# Binder replacements against a cyanobacterial nucleotidyl transferase domain

The target is a polymerase nucleotidyl transferase domain-containing protein from Cyanobacteriota.

Target sequence: MNYLGSSTLTAQIPIAHGLMISGESLKKICQHWQIVELSLFGSILREDFNVDSDIDVLVEFAAAARITFFDLDVIEQQLSQLFNRPVDVVTKPAIQQSHNPIRRQNILANSKVIYEQR

Starting binder sequence: RPLTRREKRRRLRNLKRRVVKRFMRMLFAGPNGLENAQANLERVRRDKAAKMDPAQKEVFKILQELLEEAKKAAAQ

Modelled complex:
């Protein structure tokens, strides 16, 4: 990997399929919303991901965070701007409480962490 | 520049679609869906009501109506 470009002050994170995002922007969004872990899952981690695919993101909030439906909508829009494509945010509690045990296990076992608070 | 009437209507329509979809997903997510949805709406009312813009207020009213219909169905 070559770090010599003009982007050395804004660290780029390789995601998958040639997608790159600003690590600093991701960190700012996560810190603002008290996100302690953010992971990718779904088709972005597979070969069937294409230009029309949405990005599935699994989010864990700090226990003290007070996140509402409207906050989740804003978070989705901010992440969609960061990834330059639609993002579908799923919360970790929602997956853990899902009635579909195959989907629950598949997502939890096959996610890729791209942001973690220490 | 301020939004046109058409832009305001489109913003409301898109916000409604996204938020109602998420609300319905929570409502039907499991045996505690109704309780969880009610708790989230109470948090919005308590913490955000004074700061909601007109589009958010309209969507919030719709969510309250949906919660009430779900409560009536569960009581049947």
């Amino acid at each position: 990997m070559n770090y010599l470009g003009s982007s050395t002050l804004t660290a780029q994170i390789p995601i998958a399929h040639g997608l790159m995002i600003s690590g600093e922007s991701l960190k700012k969004i996560c810190q603002h919303w008290q996100i302690v872990e953010l992971s990718l899952f779904g088709s972005i981690l597979r070969e069937d991901f294409n230009v029309d695919s949405d990005i599935d993101v699994l989010v864990e909030f700090a226990a003290a965070a007070r996140i509402t439906f409207f906050d989740l909508d804003v978070i989705e829009q901010q992440l969609s701007q960061l990834f330059n494509r639609p993002v579908d945010v799923v919360t970790k509690p929602a997956i853990q409480q899902s009635h579909n045990p195959i989907r629950r296990q598949n997502i939890l076992a096959n996610s890729k962490v791209i942001y973690e608070q220490r | 520049r301020p939004l046109t009437r058409r832009e305001k209507r489109r913003r409301l329509r898109n916000l409604k679609r996204r938020v109602v979809k998420r609300f319905m997903r929570m409502l039907f997510a499991g045996p505690n869906g109704l309780e969880n949805a009610q708790a989230n709406l109470e948090r919005v009312r308590r913490d955000k009501a004074a700061k909601m813009d007109p589009a958010q207020k309209e969507v919030f009213k719709i969510l309250q109506e949906l919660l009430e219909e779900a409560k009536k169905a569960a009581a049947q």

All structures and outcomes here are computed predictions that have not been tested by experiment.

## The loop after helix 1

Trial 1 makes the replacement Gly30His in the starting binder, our first reference (the best design so far). The predicted consequence is roughly preserved binding, so the reference stays. Gly30 only grazes the target's His99, and histidine finds no lasting partner, which suggests that this loop position contributes little.

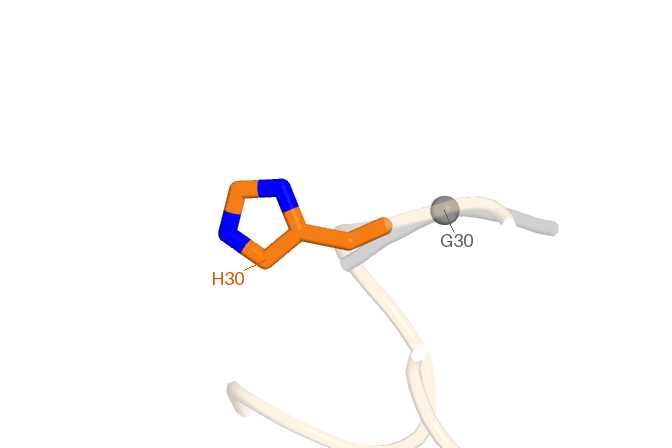
Gly30His, with the old binder laid onto the new pose, the old side chain gray and the new one orange; target residues, blue in close-ups, are too distant to appear here. Throughout, dashed lines are the polar contacts of just the one model drawn; the discussion ignores those that don't recur across predictions.

## Helix 1 opposite the target's Asp73

Trial 2 combines Arg18Met and Gly30Asp. In this variant, the predicted interaction is greatly weakened. The binder's Arg18 normally lies against the target's Asp73, forms a salt bridge with it and hydrogen-bonds to Gln77. The variant has no reliable binding position. Losing the salt bridge is a plausible cause, but the two replacements cannot be separated here.

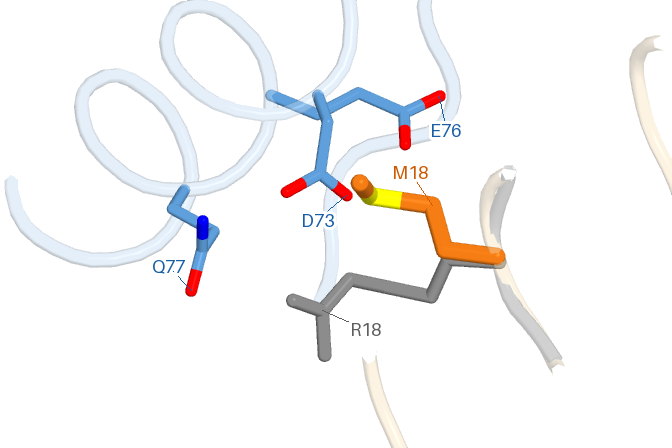
Arg18Met, laid onto the earlier design's pose, with target Asp73, Glu76 and Gln77.

Trial 3 makes Arg18Leu alone. In models of the complex, this variant binds far less favorably than the reference. Again the binder cannot be placed with confidence. Leucine offers neither charge nor side-chain hydrogen bonds, and removing arginine appears sufficient to unsettle the interface.

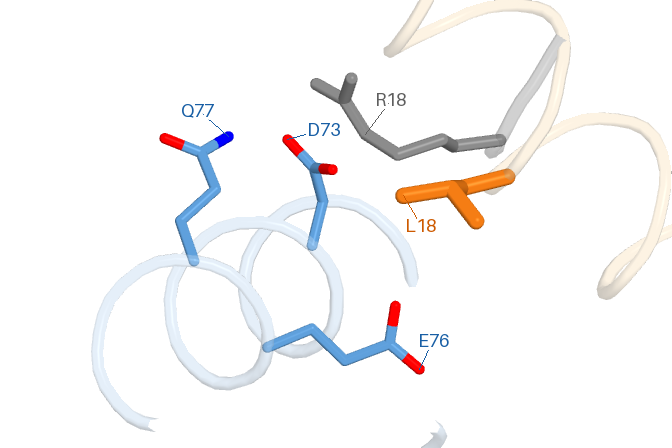
Arg18Leu with target Asp73, Glu76 and Gln77.

## Around the target's Phe69 and Phe70

Trial 4 makes Val59Phe in helix 3. The predicted consequence is much weaker binding. Val59 rests against the target's Phe70, whereas the variant has no dependable pose. Both side chains are hydrophobic, so the likely problem is a ring too large for the space.

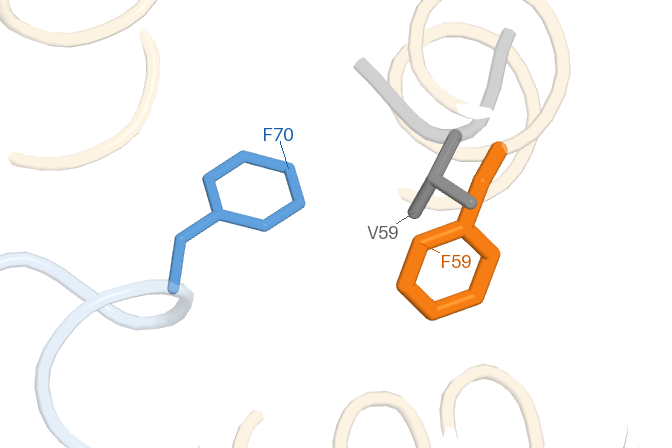
Val59Phe with target Phe70.

Trial 5 makes Ala37Val in helix 2. Here the modelled interaction is greatly strengthened, and the variant becomes the reference. Alanine scarcely reaches the target's Phe69, while valine packs against it. The two extra methyl groups probably fill a gap and shield more of the ring from water.

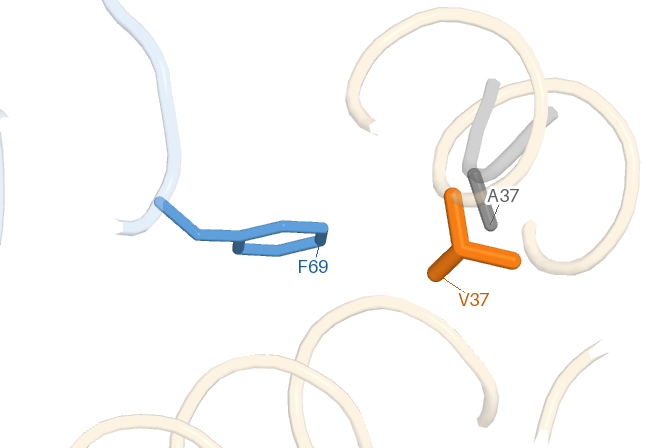
Ala37Val with target Phe69.

Trial 6 makes Val44Thr in helix 2. This variant is computed to bind about as favorably as the reference and is not kept. Threonine resembles valine in shape and retains its packing against the target's Thr68 and Phe70. The binder's Met52 and Leu63 also reach Phe70, while its Arg43 loses contact with Thr68 and a close approach to the positive charge of target Arg66.

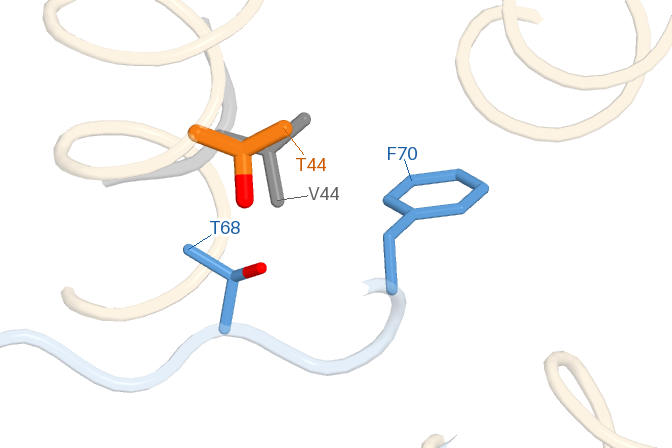
Val44Thr with target Thr68 and Phe70.

## Beside the target's loops

Trial 7 makes Ala29Ser in helix 1. The expected consequence is essentially preserved binding, and alanine stays. Alanine brushes the target's Gln97, Ser98 and His99, and serine brushes only Gln97 and His99. The added hydroxyl apparently finds no useful partner.

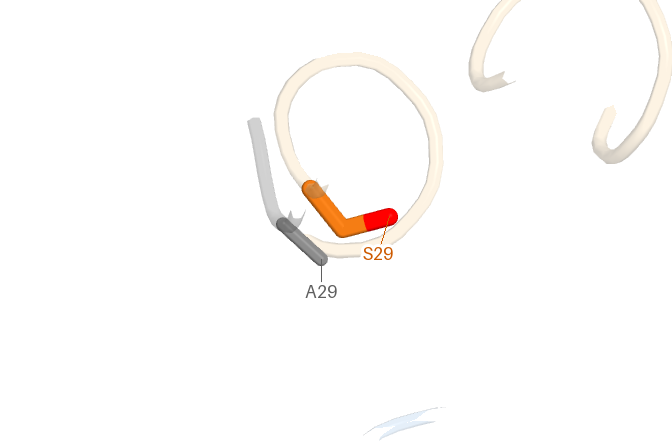
Ala29Ser, with no target residue near enough to draw.

Trial 8 makes Arg46Lys in helix 2. The predicted interaction is about the same, and the reference stands. Arg46 sits near another positive residue, the target's Arg66, which lysine hardly touches. Since the charge is retained, any relief from repulsion is probably small.

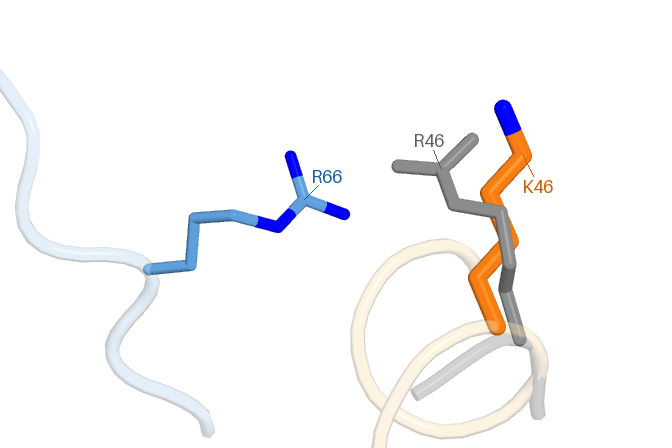
Arg46Lys with target Arg66.

## Helices 1 and 3 over the target's Phe70

Trial 9 combines Leu15Tyr in helix 1 with Gln56Phe in helix 3. In the modelled complex, the variant binds less favorably than the reference. Leu15 only skims the target's Asp73, whereas tyrosine packs against both Asp73 and Phe70. Binder position 56 stays on Phe70 and Leu63 joins it, but the binder's Lys48 stops packing against target Thr68. These contacts do not readily explain the decline, and neither replacement can be singled out.

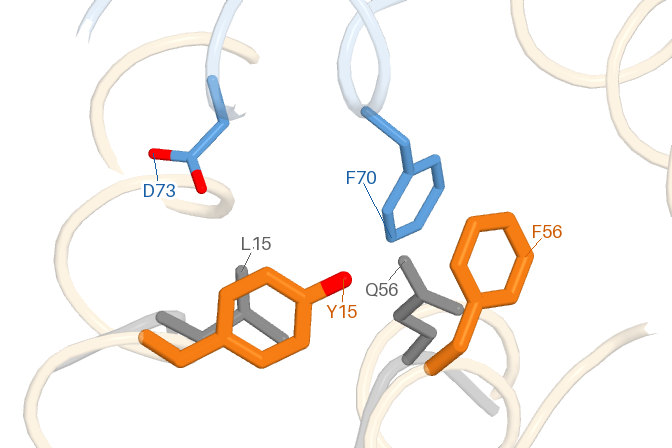
Leu15Tyr and Gln56Phe with target Phe70 and Asp73.

Trial 10 makes Gln56Val. The predicted consequence is roughly unchanged binding, so glutamine stays. Valine keeps the contact with target Phe70, which the binder's Leu63 again reaches. Glutamine's amide therefore seems dispensable, although this does not tell us whether phenylalanine fits.

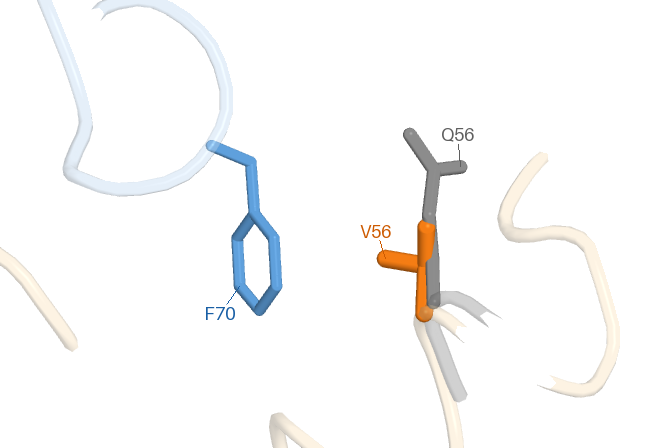
Gln56Val with target Phe70.

## Helices 1 and 2 around the target's Phe69

Trial 11 makes Val37Trp. In this variant, the computed interaction is greatly weakened. Valine's packing against target Phe69 gives way to a complex with no trustworthy arrangement. Taken together, the variants at this position suggest a size requirement: alanine underfills the space and tryptophan overfills it.

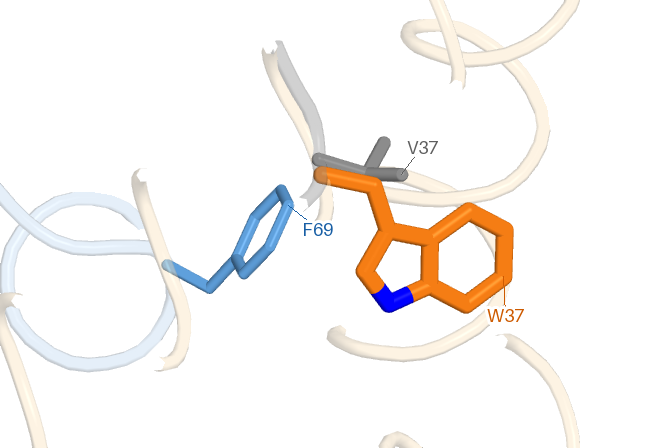
Val37Trp, laid onto the earlier design's pose, with target Phe69.

Trial 12 makes Asn40Leu in helix 2. The variant is modelled to bind far less favorably than the reference. Asn40 packs against the target's Thr68 and Phe69 and hydrogen-bonds to the Phe69 backbone. Leucine touches Phe69 and Leu72 but cannot make that bond. The binder shifts, with its Arg43 leaving target Arg66 and its Met52 meeting target Phe70. The hydrogen bond probably helps hold helix 2 in register.

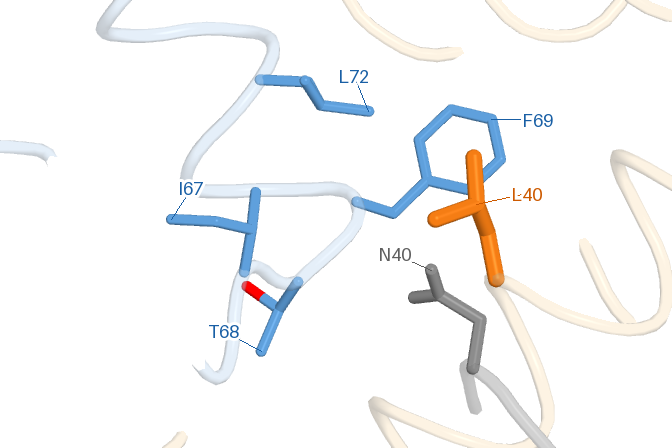
Asn40Leu with target Ile67, Thr68, Phe69 and Leu72.

Trial 13 makes Met26Glu in helix 1. The predicted consequence is strengthened binding, and Glu26 joins Val37 in the reference. Both side chains pack against target Phe69, glutamate presumably through its methylene groups. Elsewhere, the binder's Arg25 gains a hydrogen bond to the backbone of target Val89, and its Leu63 meets target Phe70. Its Arg43 moves away from the charge of target Arg66 and loses contact with Thr68. The benefit may therefore be indirect.

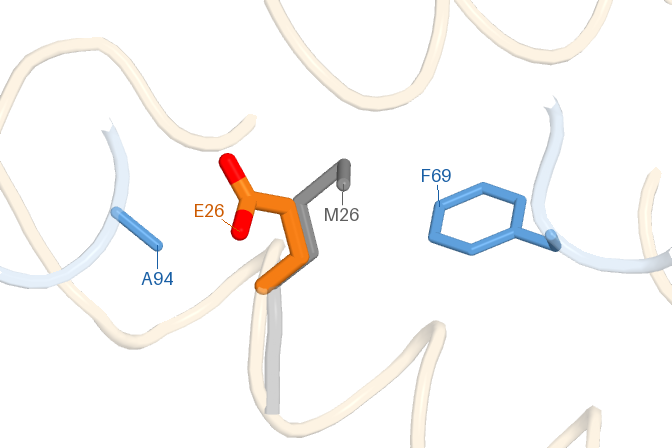
Met26Glu with target Phe69 and Ala94.

## Helix 2 near the target's Thr68

Trial 14 combines Glu42Arg and Lys48Gln. The modelled interaction is roughly preserved, and neither replacement is kept. Position 42 has no stable target contact with either side chain. Gln48 still packs against target Thr68 but trades lysine's salt bridge with target Asp71 for hydrogen bonds to both residues. The binder's Met52 gains contact with target Phe70, while its Asp47 loses a salt bridge to target Arg66. These changes may offset one another.

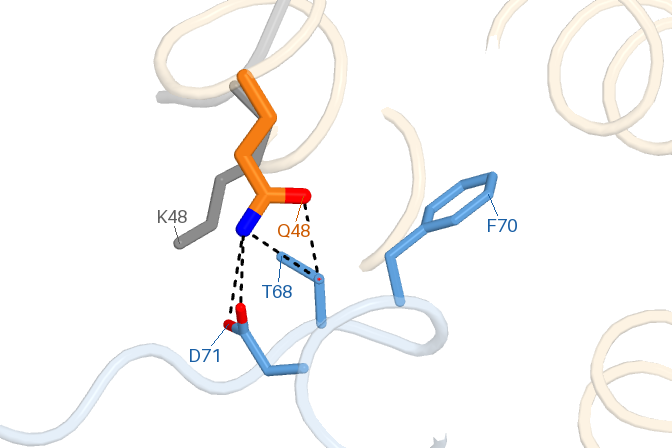
Lys48Gln with target Thr68, Phe70 and Asp71.

Trial 15 repeats Val44Thr, now with Glu26 present. The variant is predicted to bind about as favorably as the reference, which stays. Threonine keeps valine's contact with target Phe70 but loses Thr68. New packing of the binder's Arg18 against target Asp73, and of its Met52 against Phe70, may compensate.

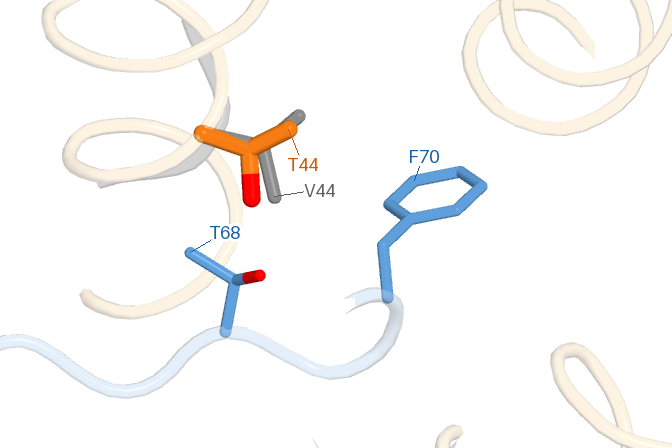
Val44Thr with target Thr68 and Phe70.

## The target's acidic patch and neighboring rings

Trial 16 makes Arg18Glu. The computed consequence is much weaker binding. The salt bridge with target Asp73 disappears, and a negative charge now sits near target Glu76. The binder's Arg25 also loses its bond to the target's Val89 backbone. Together with the methionine and leucine variants, this suggests that position 18 needs a positive charge.

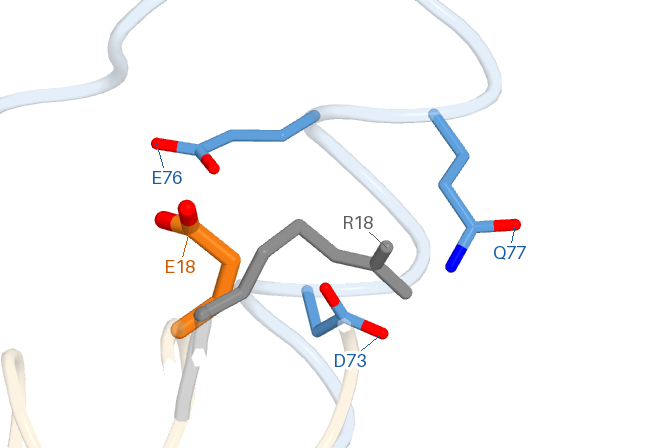
Arg18Glu with target Asp73, Glu76 and Gln77.

Trial 17 makes Leu41Phe in helix 2. In this variant, the predicted interaction is weakened. Leucine packs against target Phe69, which the larger phenylalanine hardly reaches, and the binder's Leu63 loses contact with target Phe70. The rigid ring probably cannot settle where the branched chain does.

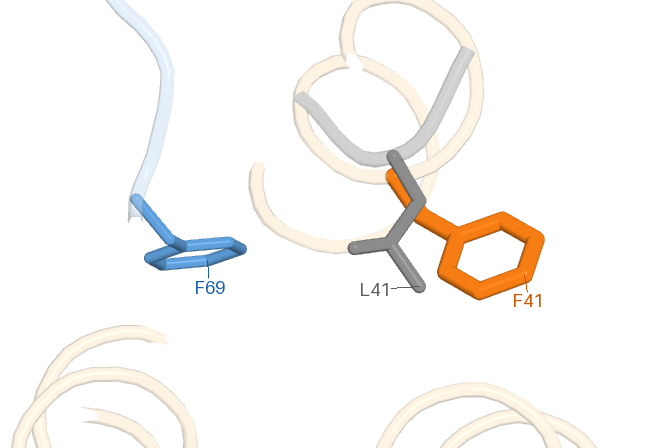
Leu41Phe with target Phe69.

Trial 18 combines Arg22His in helix 1 with Val44Thr. In the modelled complex, this variant binds more favorably than the reference, and both replacements are carried forward. Arg22 packs against the target's Phe69 and Leu72, forms a salt bridge with Glu76 and hydrogen-bonds to the Val89 backbone. Histidine keeps the packing but exchanges those polar links for a hydrogen bond to Glu76. Thr44 again touches target Phe70 without Thr68.

Meanwhile, the binder's Lys21 gains salt bridges to target Glu76 and Asp88, and its Arg18 packs against target Asp73. Hydrogen bonds from binder Ala29 and Asn36 to target His99 and Gln97, respectively, are lost. Because Val44Thr alone changes little on the same reference, His22 probably drives the gain, perhaps by making room for Lys21, though it may depend on Thr44.

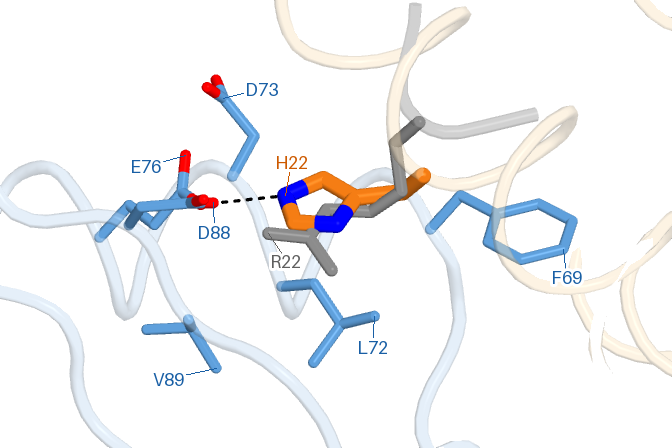
Arg22His with target Phe69, Leu72, Asp73, Glu76, Asp88 and Val89.

Trial 19 combines Phe23Met in helix 1 with Lys48Gln. The predicted consequence is roughly preserved binding, and neither is kept. Methionine takes over phenylalanine's packing against target Phe69, and Gln48 again swaps a salt bridge for hydrogen bonds to target Thr68 and Asp71. The binder's Asn40 gains a bond to the target's Ile67 backbone, while its Asp47 loses the bridge to target Arg66. The exchanges appear to balance.

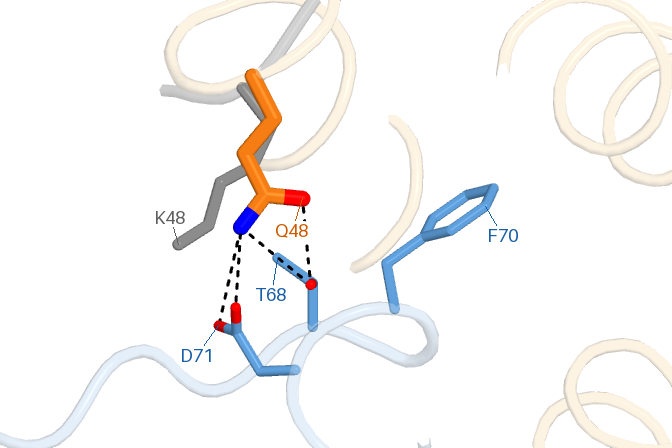
Lys48Gln with target Thr68, Phe70 and Asp71.

## The whole interface

The best design comes from trial 18 and carries Arg22His, Met26Glu, Ala37Val and Val44Thr. It is predicted to bind far better than the start, with a confidently modelled interface.

Final binder sequence: RPLTRREKRRRLRNLKRRVVKHFMRELFAGPNGLENVQANLERTRRDKAAKMDPAQKEVFKILQELLEEAKKAAAQ

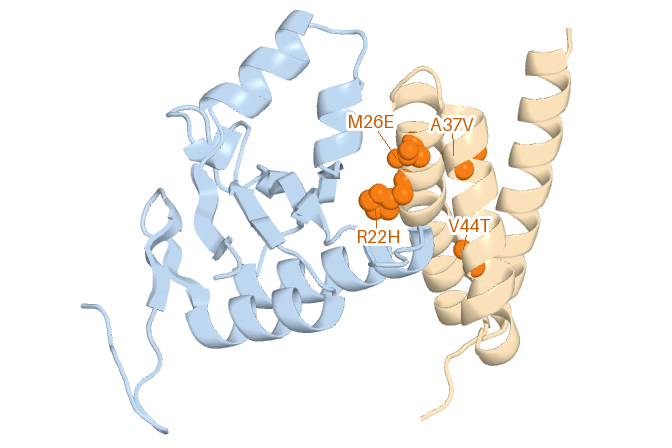
The final complex, with the target pale blue, the binder pale orange and side chains that differ from the start as orange spheres.

The predictions favor a binder that closely surrounds the target's two neighboring phenylalanines. Binder residues His22, Phe23, Glu26, Val37, Asn40 and Leu41 meet Phe69, while Val19, Thr44, Met52, Gln56, Val59, Phe60 and Leu63 meet Phe70. Modest aliphatic side chains are favored at 37, 41 and 59, where the aromatic replacements all fare worse, and alanine seems too small at 37. Position 44 accepts valine or threonine, and 56 accepts glutamine or valine.

Around this core, the predictions favor specific polar partners: Arg18 for target Asp73, Asn40 for the target's Phe69 backbone, and glutamate over methionine at 26. The binder's Lys21, His22 and Arg25 together engage the target's Glu76 and Asp88. The changes to avoid are removing or reversing the charge at 18, giving up the hydrogen bond at 40, and adding bulk where a smaller side chain already fits.